# Substitutions in a nanobody against a Persephonella gamma-glutamylcyclotransferase family protein

The target was a gamma-glutamylcyclotransferase family protein from Persephonella.

Target sequence: MTDHLFVYGTLKRGYRLHHYLKNSRFVSEGFVKGYRMYLVSWYPAVVKGDGIVYGEVYKIDERTLKIIDRVEDEGSLYVREIENVETEKGIIPCYIYIYRGKVEGLKEIKSGRF

Starting nanobody, numbered sequentially along the chain: QVQLVESGGGLVQAGGSLRLSCAASGSDLRYWRLGWYRQAPGKQREVVATSPSVEATNYADSVKGRFTISRDNDKNTVDLQMNNLKPEDTADYYCRALDPAGPWGIEDYWGQGTQVTVSS

This is the structural model for those sequences.
């Protein structure tokens, strides 16, 4: 259980879906190790791998989490997990959405930054 | 409004194949998340396959290696090729289109379904 969300794609500040976090508090930038990032459409996805993924941490409530589950099509396209996100404020356990599909043939975003 | 019309269902013997098609109208679904779901009698609806793009696909474990989702953005269609069908694949199959970036928030549309019956 956590009340923090790590976002690495279009939910970030300045991106198309950020308005779904309009009532959430920005906490810090951060990163997770053990993931690689791919472009699956106009938005990215992460899968387990030997890379680093960079993003933003938000403090969210249960209503927002339910909305983000719908935005991410949780259980179909993505699965929600908990990972320890490294930030300047220390390690924060956060929800993260991990892509369930195959990445073969998709463009890798090797920098881990969308 | 987006409308989704499924076709291609029917009766088939176990081991056979069917191709389901979903034709969309009312919007260009090129950047939408498209998928096929199914519901067997007395069970909850479940995901079968999803396609966030032409290149990207995801499948339920029970259908991997047997089913293939494909989309044609020029025809505004999404198809499900079902091979090596089993009696447990018997269900109503539904097309779904999801856009999280709609001007009114999340847009989530379902077709009316097409019945697939697989006899042993």
């Amino acid at each position: 259980m956590t009340d923090h969300l790590f976002v690495y794609g279009t939910l970030k500040r300045g991106y198309r879906l950020h308005h779904y976090l309009k009532n959430s508090r920005f906490v810090s930038e951060g990163f997770v190790k053990g993931y690689r990032m791919y472009l699956v459409s106009w938005y990215p996805a992460v899968v387990k791998g030997d890379g680093i993924v960079y993003g933003e941490v938000y403090k969210i409530d249960e209503r927002t989490l339910k909305i983000i589950d719908r935005v991410e099509d949780e259980g179909s396209l993505y699965v929600r997990e908990i990972e320890n996100v490294e930030t300047e404020k220390g390690i924060i356990p956060c929800y993260i959405y991990i892509y369930r599909g195959k990445v073969e043939g998709l463009k890798e975003i090797k920098s881990g930054r969308f | 409004q987006v409308q989704l019309v499924e076709s291609g269902g029917g009766l088939v013997q176990a081991g056979g194949s069917l191709r389901l098609s979903c034709a969309a109208s009312g919007s260009d679904l090129r950047y939408w998340r498209l998928g096929w779901y199914r519901q067997a009698p007395g069970k909850q609806r479940e995901v079968v396959a999803t396609s966030p793009s032409v290149e990207a696909t995801n499948y339920a474990d029970s259908v991997k290696g047997r089913f293939t989702i494909s989309r044609d953005n020029d025809k505004n269609t999404v198809d499900l090729q079902m091979n090596n069908l089993k009696p447990e694949d018997t269900a109503d199959y539904y097309c779904r289109a999801l856009d999280p970036a709609g001007p009114w928030g999340i847009e989530d549309y379902w077709g009316q379904g097409t019945q697939v019956t697989v006899s042993s």

Every structure and binding outcome here was computed, not measured.

## 1. T57G/A101P

Binder T57 in CDR2 grazed target Y99, G101 and K102, while A101 in CDR3 packed against target R16 and W42. Variant T57G/A101P was predicted to be strongly affinity-lowering, so the starting design remained the baseline. No reliable pose emerged. Both substitutions may have altered loop shape, but their effects could not be separated.

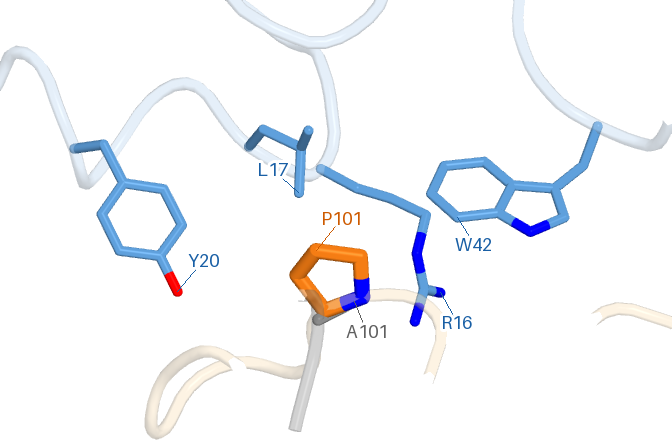
A101P near target R16, L17, Y20 and W42, with the old side chain gray, the new one orange and target residues blue. Dashes in these pictures mark polar contacts in a single prediction; the text goes by what most predictions agree on, which may be fewer bonds.

## 2. Y31D/L98F

Binder Y31 in CDR1 lay against target W42 and hydrogen-bonded to it through the backbone; L98 in CDR3 contacted target D73. The pair improved predicted binding and became the baseline. D31 kept the W42 contacts and F98 additionally reached target V71, although binder I106 stopped packing against target Y20. The larger ring may have covered this surface better, but neither substitution was tested alone.

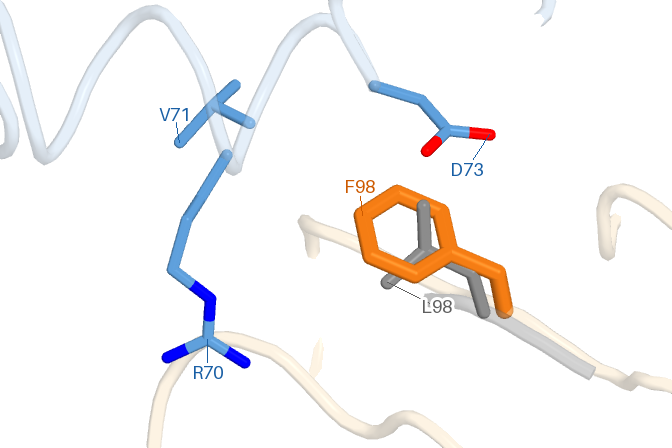
L98F beside target R70, V71 and D73.

## 3. D31L/P52I

Binder D31 contacted target W42, and P52 in CDR2 rested on target L77. With D31L/P52I, the modelled binder held the target less firmly, and the baseline stood. I52 added contacts with target V40, Y43 and Y99, but L31 lost the backbone hydrogen bond to W42, and binder R33 no longer packed against Y43. These losses may have outweighed the added hydrophobic contact.

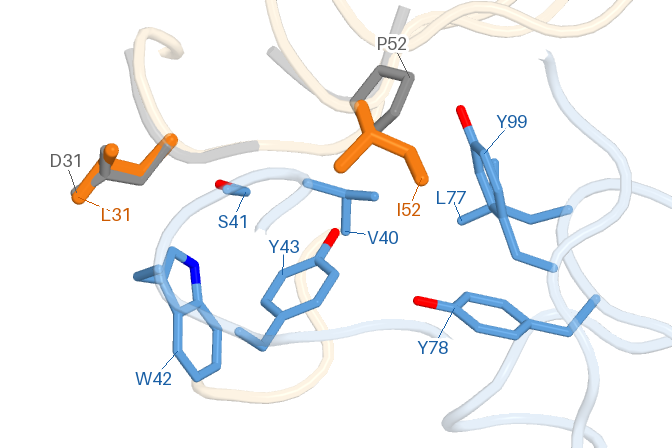
P52I and D31L with target V40, W42, Y43, L77 and Y99.

## 4. P52A/R96K

Binder P52 touched target L77, while R96 in CDR3 formed a salt bridge with target D73. After P52A/R96K, the complex was expected to form far less readily, and the pair was dropped. A52 gained a backbone hydrogen bond to target S41, but K96 scarcely reached D73, and binder framework residue Y37 lost its hydrogen bond to target S76. Lysine's shorter reach was a plausible cause, and a new bridge from binder D108 to target R70 apparently did not compensate.

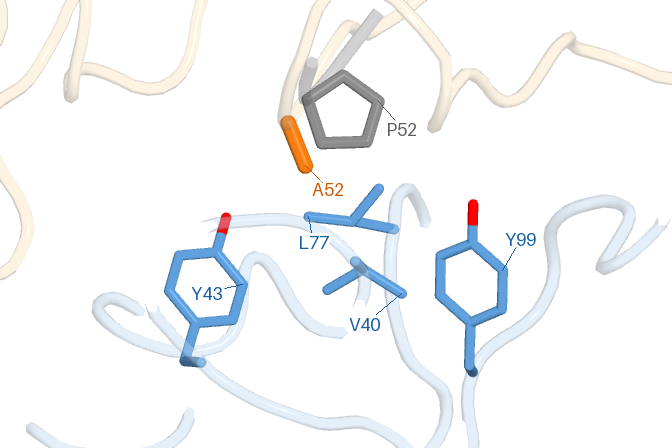
P52A among target V40, Y43, L77 and Y99.

## 5. R33F/N58H

Binder R33 in CDR1 packed against target Y43 and L77 and hydrogen-bonded to Y43 and the V71 backbone. Binder N58 in CDR2 touched target G101. Put simply, R33F/N58H was predicted to make the binder stick far less tightly, and it was discarded. The variant could not be placed with confidence. Phenylalanine cannot supply arginine's hydrogen bonds, though N58H may also have contributed.

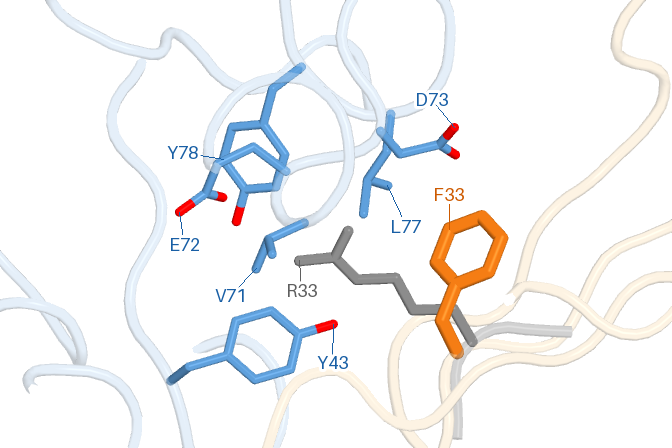
R33F near target Y43, V71, D73 and L77.

## 6. S53D/R96K

Binder S53 in CDR2 hydrogen-bonded to the target V40 backbone and touched S41, while binder R96 paired with target D73. Variant S53D/R96K was computed to be strongly affinity-lowering and was not kept. Both polar interactions were at risk, but without a dependable pose the cause remained open.

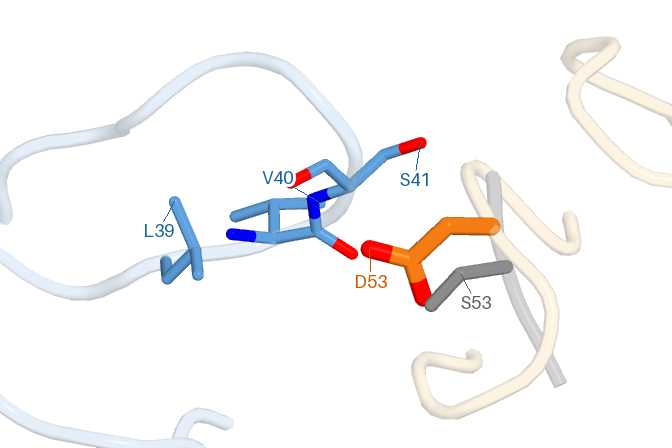
S53D, with the variant laid onto the earlier design's pose, near target L39, V40 and S41.

## 7. S53D

S53D alone replaced the binder serine that contacted target V40 and S41. This substitution greatly worsened predicted binding, leaving the baseline unchanged. D53 still touched S41 but lost the hydrogen bond to the V40 backbone, and binder A56 lost contact with target L106. The serine hydroxyl probably acted as a donor, a role that charged aspartate cannot fill.

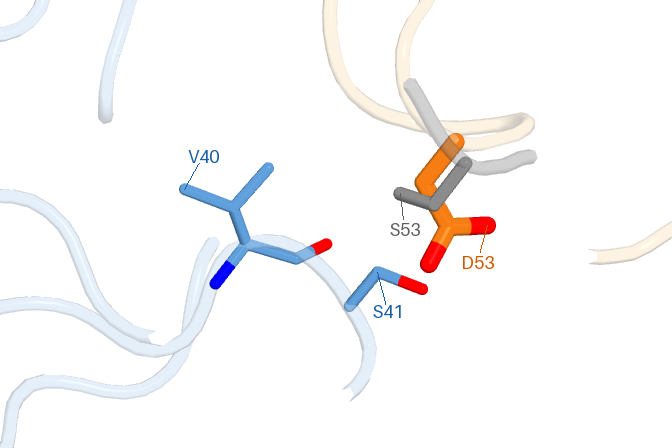
S53D beside target V40 and S41.

## 8. P52L

Binder P52 rested on target L77. With P52L, the modelled binder held the target far more firmly and became the baseline. L52 packed against target V40, L77 and Y99 and made a backbone hydrogen bond to S41. Binder T50 and N58 also met L77, while R33 traded its contacts with target Y43 and V71 for a salt bridge to D73.

Leucine probably filled a hydrophobic patch that proline left partly open. Isoleucine had reached the same patch in variant 3, so its branching or the accompanying D31L may account for that poorer result.

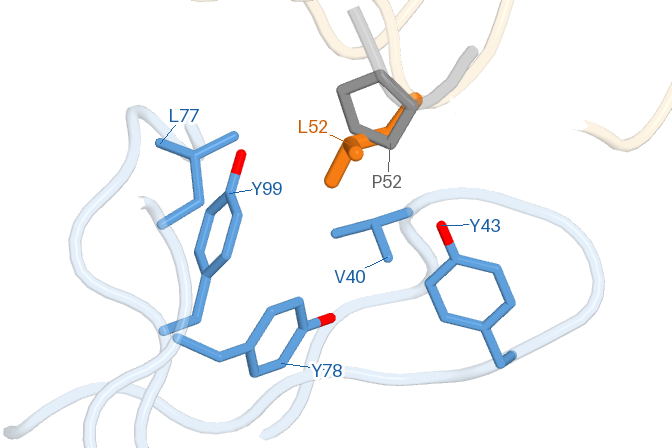
P52L among target V40, Y43, L77, Y78 and Y99.

## 9. G105E

Binder G105 in CDR3 only brushed target Y20. After G105E, the complex was expected to form far less readily, so glycine stayed. E105 also made little contact. Binder R33 shifted from target D73 to E72 and Y43, and binder N58 lost hydrogen bonds to target Y99 and the K102 backbone. Local contacts did not explain the loss; glycine may have allowed a loop shape that seated the rest of the interface.

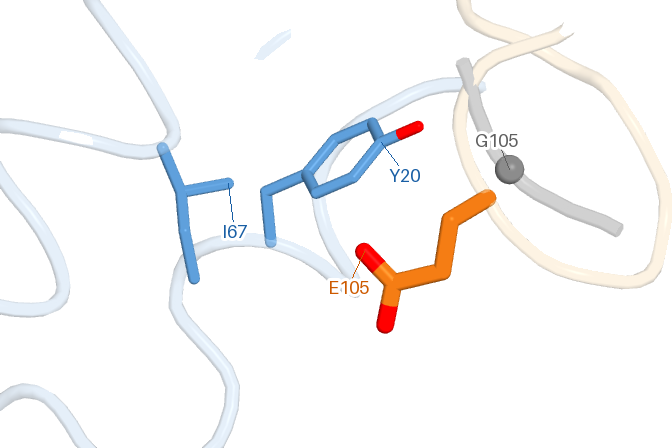
G105E near target Y20 and I67.

## 10. F98R/I106E

In the binder's CDR3, F98 lay against target D73, and I106 against R70 and V71 of a target helix. F98R/I106E made the binder stick far less tightly in the prediction and was set aside. R98 formed a salt bridge with D73 and E106 with R70, but binder R33 lost its D73 bridge, and N58 lost its contacts with target L77 and Y99. The new charge pairs may not have repaid the cost of shedding water and giving up nonpolar packing.

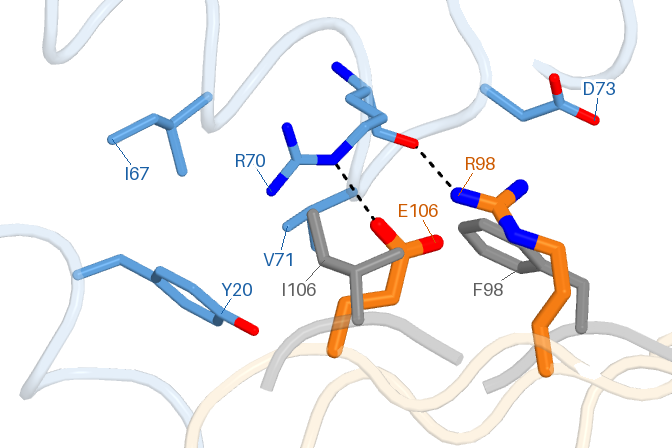
I106E and F98R with target Y20, R70, V71 and D73.

## 11. L52E/G105Y

Binder L52 sat against target V40, L77 and Y99, while G105 skimmed target Y20. Variant L52E/G105Y was predicted to be strongly affinity-lowering, and the baseline stood. E52 hydrogen-bonded to target Y43 but lost Y99, Y105 made little contact, and binder R33 lost its bridge to target D73. A charge in the hydrophobic patch, the loss of glycine, or both could have been responsible.

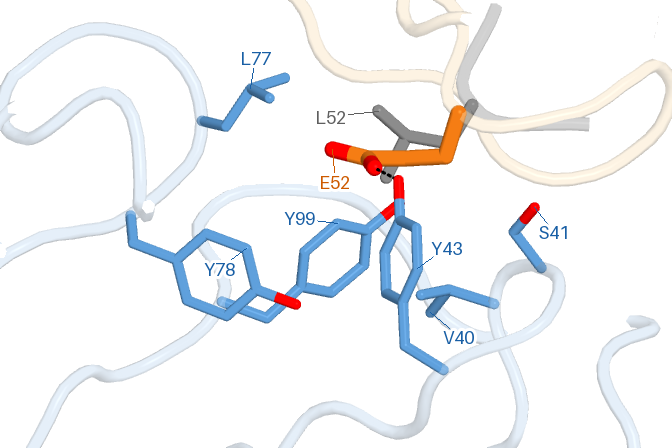
L52E among target V40, S41, Y43, L77 and Y99.

## 12. R33K/A101I

Binder R33 paired with target D73, and A101 touched target R16 and W42. Together, the substitutions greatly worsened predicted binding and were dropped. K33 kept the salt bridge, and I101 contacted target L17 and W42. However, binder L52 and N58 lost hydrogen bonds to target S41 and K102, respectively, suggesting that one or both changes unsettled CDR2.

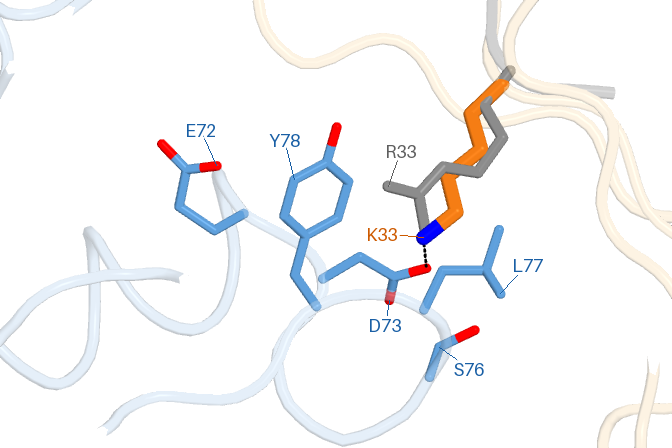
R33K near target E72, D73, S76 and L77.

## 13. R33H/F98R

Binder R33 and F98 both met target D73, through a salt bridge and packing, respectively. With R33H/F98R, the modelled binder held the target far less firmly, and neither change was kept. H33 contacted target Y43 and L77, while R98 hydrogen-bonded to the target backbone at R70 and V71. Neither formed a salt bridge with D73, which may have contributed.

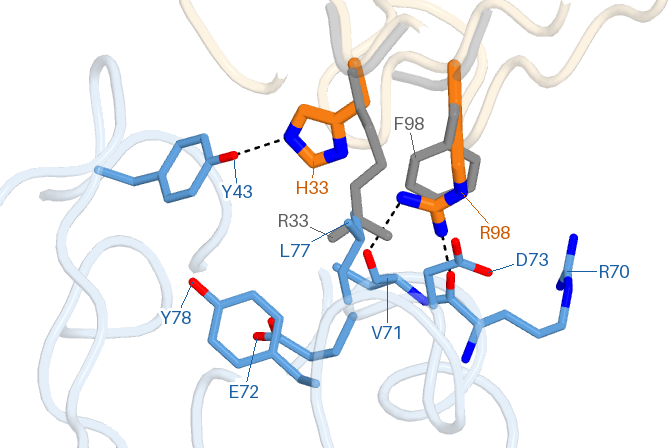
F98R and R33H with target Y43, R70, V71, D73 and L77.

## 14. R33K/S53G

Binder R33 bridged to target D73, and S53 contacted target V40 and S41. After R33K/S53G, the complex was expected to form far less readily, and the baseline was retained. K33 kept the bridge and hydrogen-bonded to target S76, but G53 had no lasting contact, and binder A56 lost target V40 and L106. As with S53D, removing the hydroxyl probably loosened CDR2, although R33K may have shared the blame.

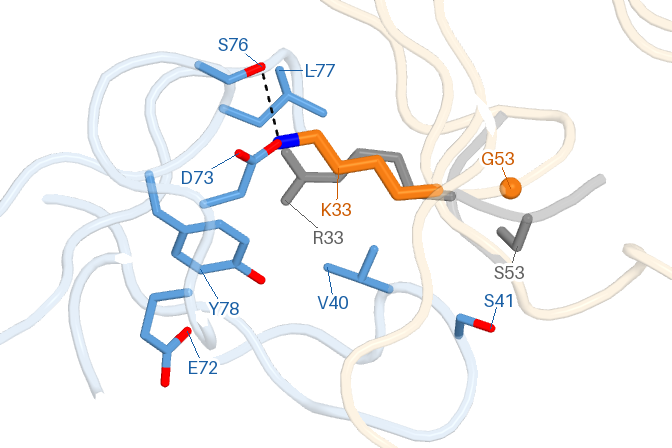
R33K and S53G with target V40, S41, D73 and S76.

## 15. L29V/I106V

Binder L29 in CDR1 made no persistent target contact, while I106 packed against target R70 and V71. Put simply, L29V/I106V was predicted to make the binder stick more tightly, and it became the baseline. V106 kept that packing and gained a backbone hydrogen bond to target Y20; V29 stayed out of contact. The smaller residue at 106 may have let CDR3 settle closer, but an indirect effect of L29V could not be excluded.

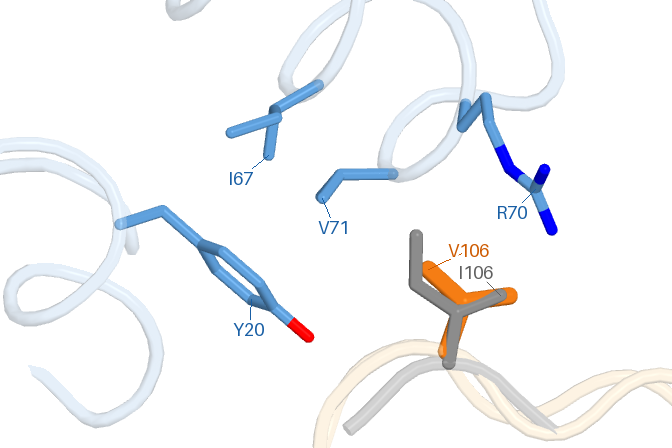
I106V beside target Y20, I67, R70 and V71.

## 16. S53T/V106D

Binder S53 contacted target V40 and S41, and V106 contacted target Y20, R70 and V71. Variant S53T/V106D was computed to be strongly affinity-lowering and was discarded. No trustworthy pose was obtained, so crowding by threonine's methyl group and a poorly accommodated charge at 106 remained conjectures.

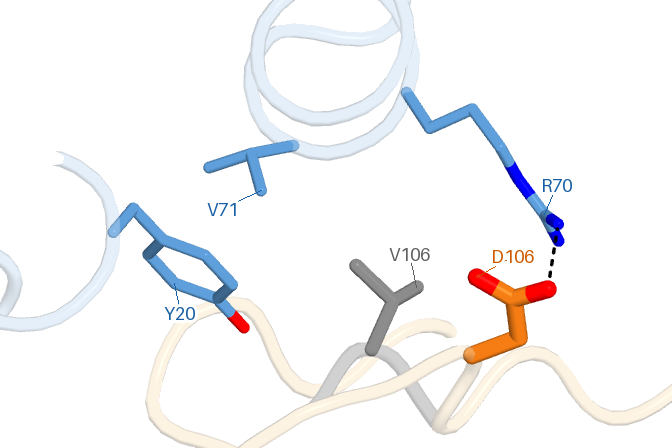
V106D near target Y20, R70 and V71.

## Final design and what the predictions favored

The best design was variant 15, carrying L29V/Y31D/P52L/L98F/I106V. Its interface was modelled with confidence, and its predicted binding was far better than that of the start.

Final sequence: QVQLVESGGGLVQAGGSLRLSCAASGSDVRDWRLGWYRQAPGKQREVVATSLSVEATNYADSVKGRFTISRDNDKNTVDLQMNNLKPEDTADYYCRAFDPAGPWGVEDYWGQGTQVTVSS

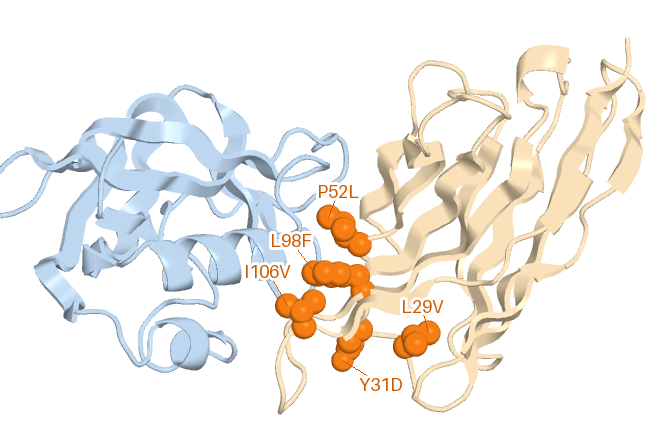
The final complex, with the target pale blue, the binder pale orange and side chains that differ from the start as orange spheres.

In the binder's CDR2, the predictions favored leucine at 52 against target V40, L77 and Y99, and serine at 53 to hydrogen-bond with the V40 backbone. Single substitutions supported both. Binder T50, A56 and N58 extended this surface, and D31 in CDR1 maintained a backbone hydrogen bond to target W42.

In CDR3, the favored design placed arginine at 96 and phenylalanine at 98 against target D73, compact P100 and A101 beside target W42, and a small hydrophobic residue at 106 against target R70 and V71. Every variant replacing binder R33 fared far worse, although that residue was not among the final contacts. These preferences were less certain, since P100 was never varied and the others changed only in pairs.

The predictions disfavored aspartate at 53 and glutamate in place of G105, as well as every pair that put a charge at 52, 98 or 106. Overall, they favored well-fitted nonpolar side chains and preserved backbone hydrogen bonds over newly introduced charges.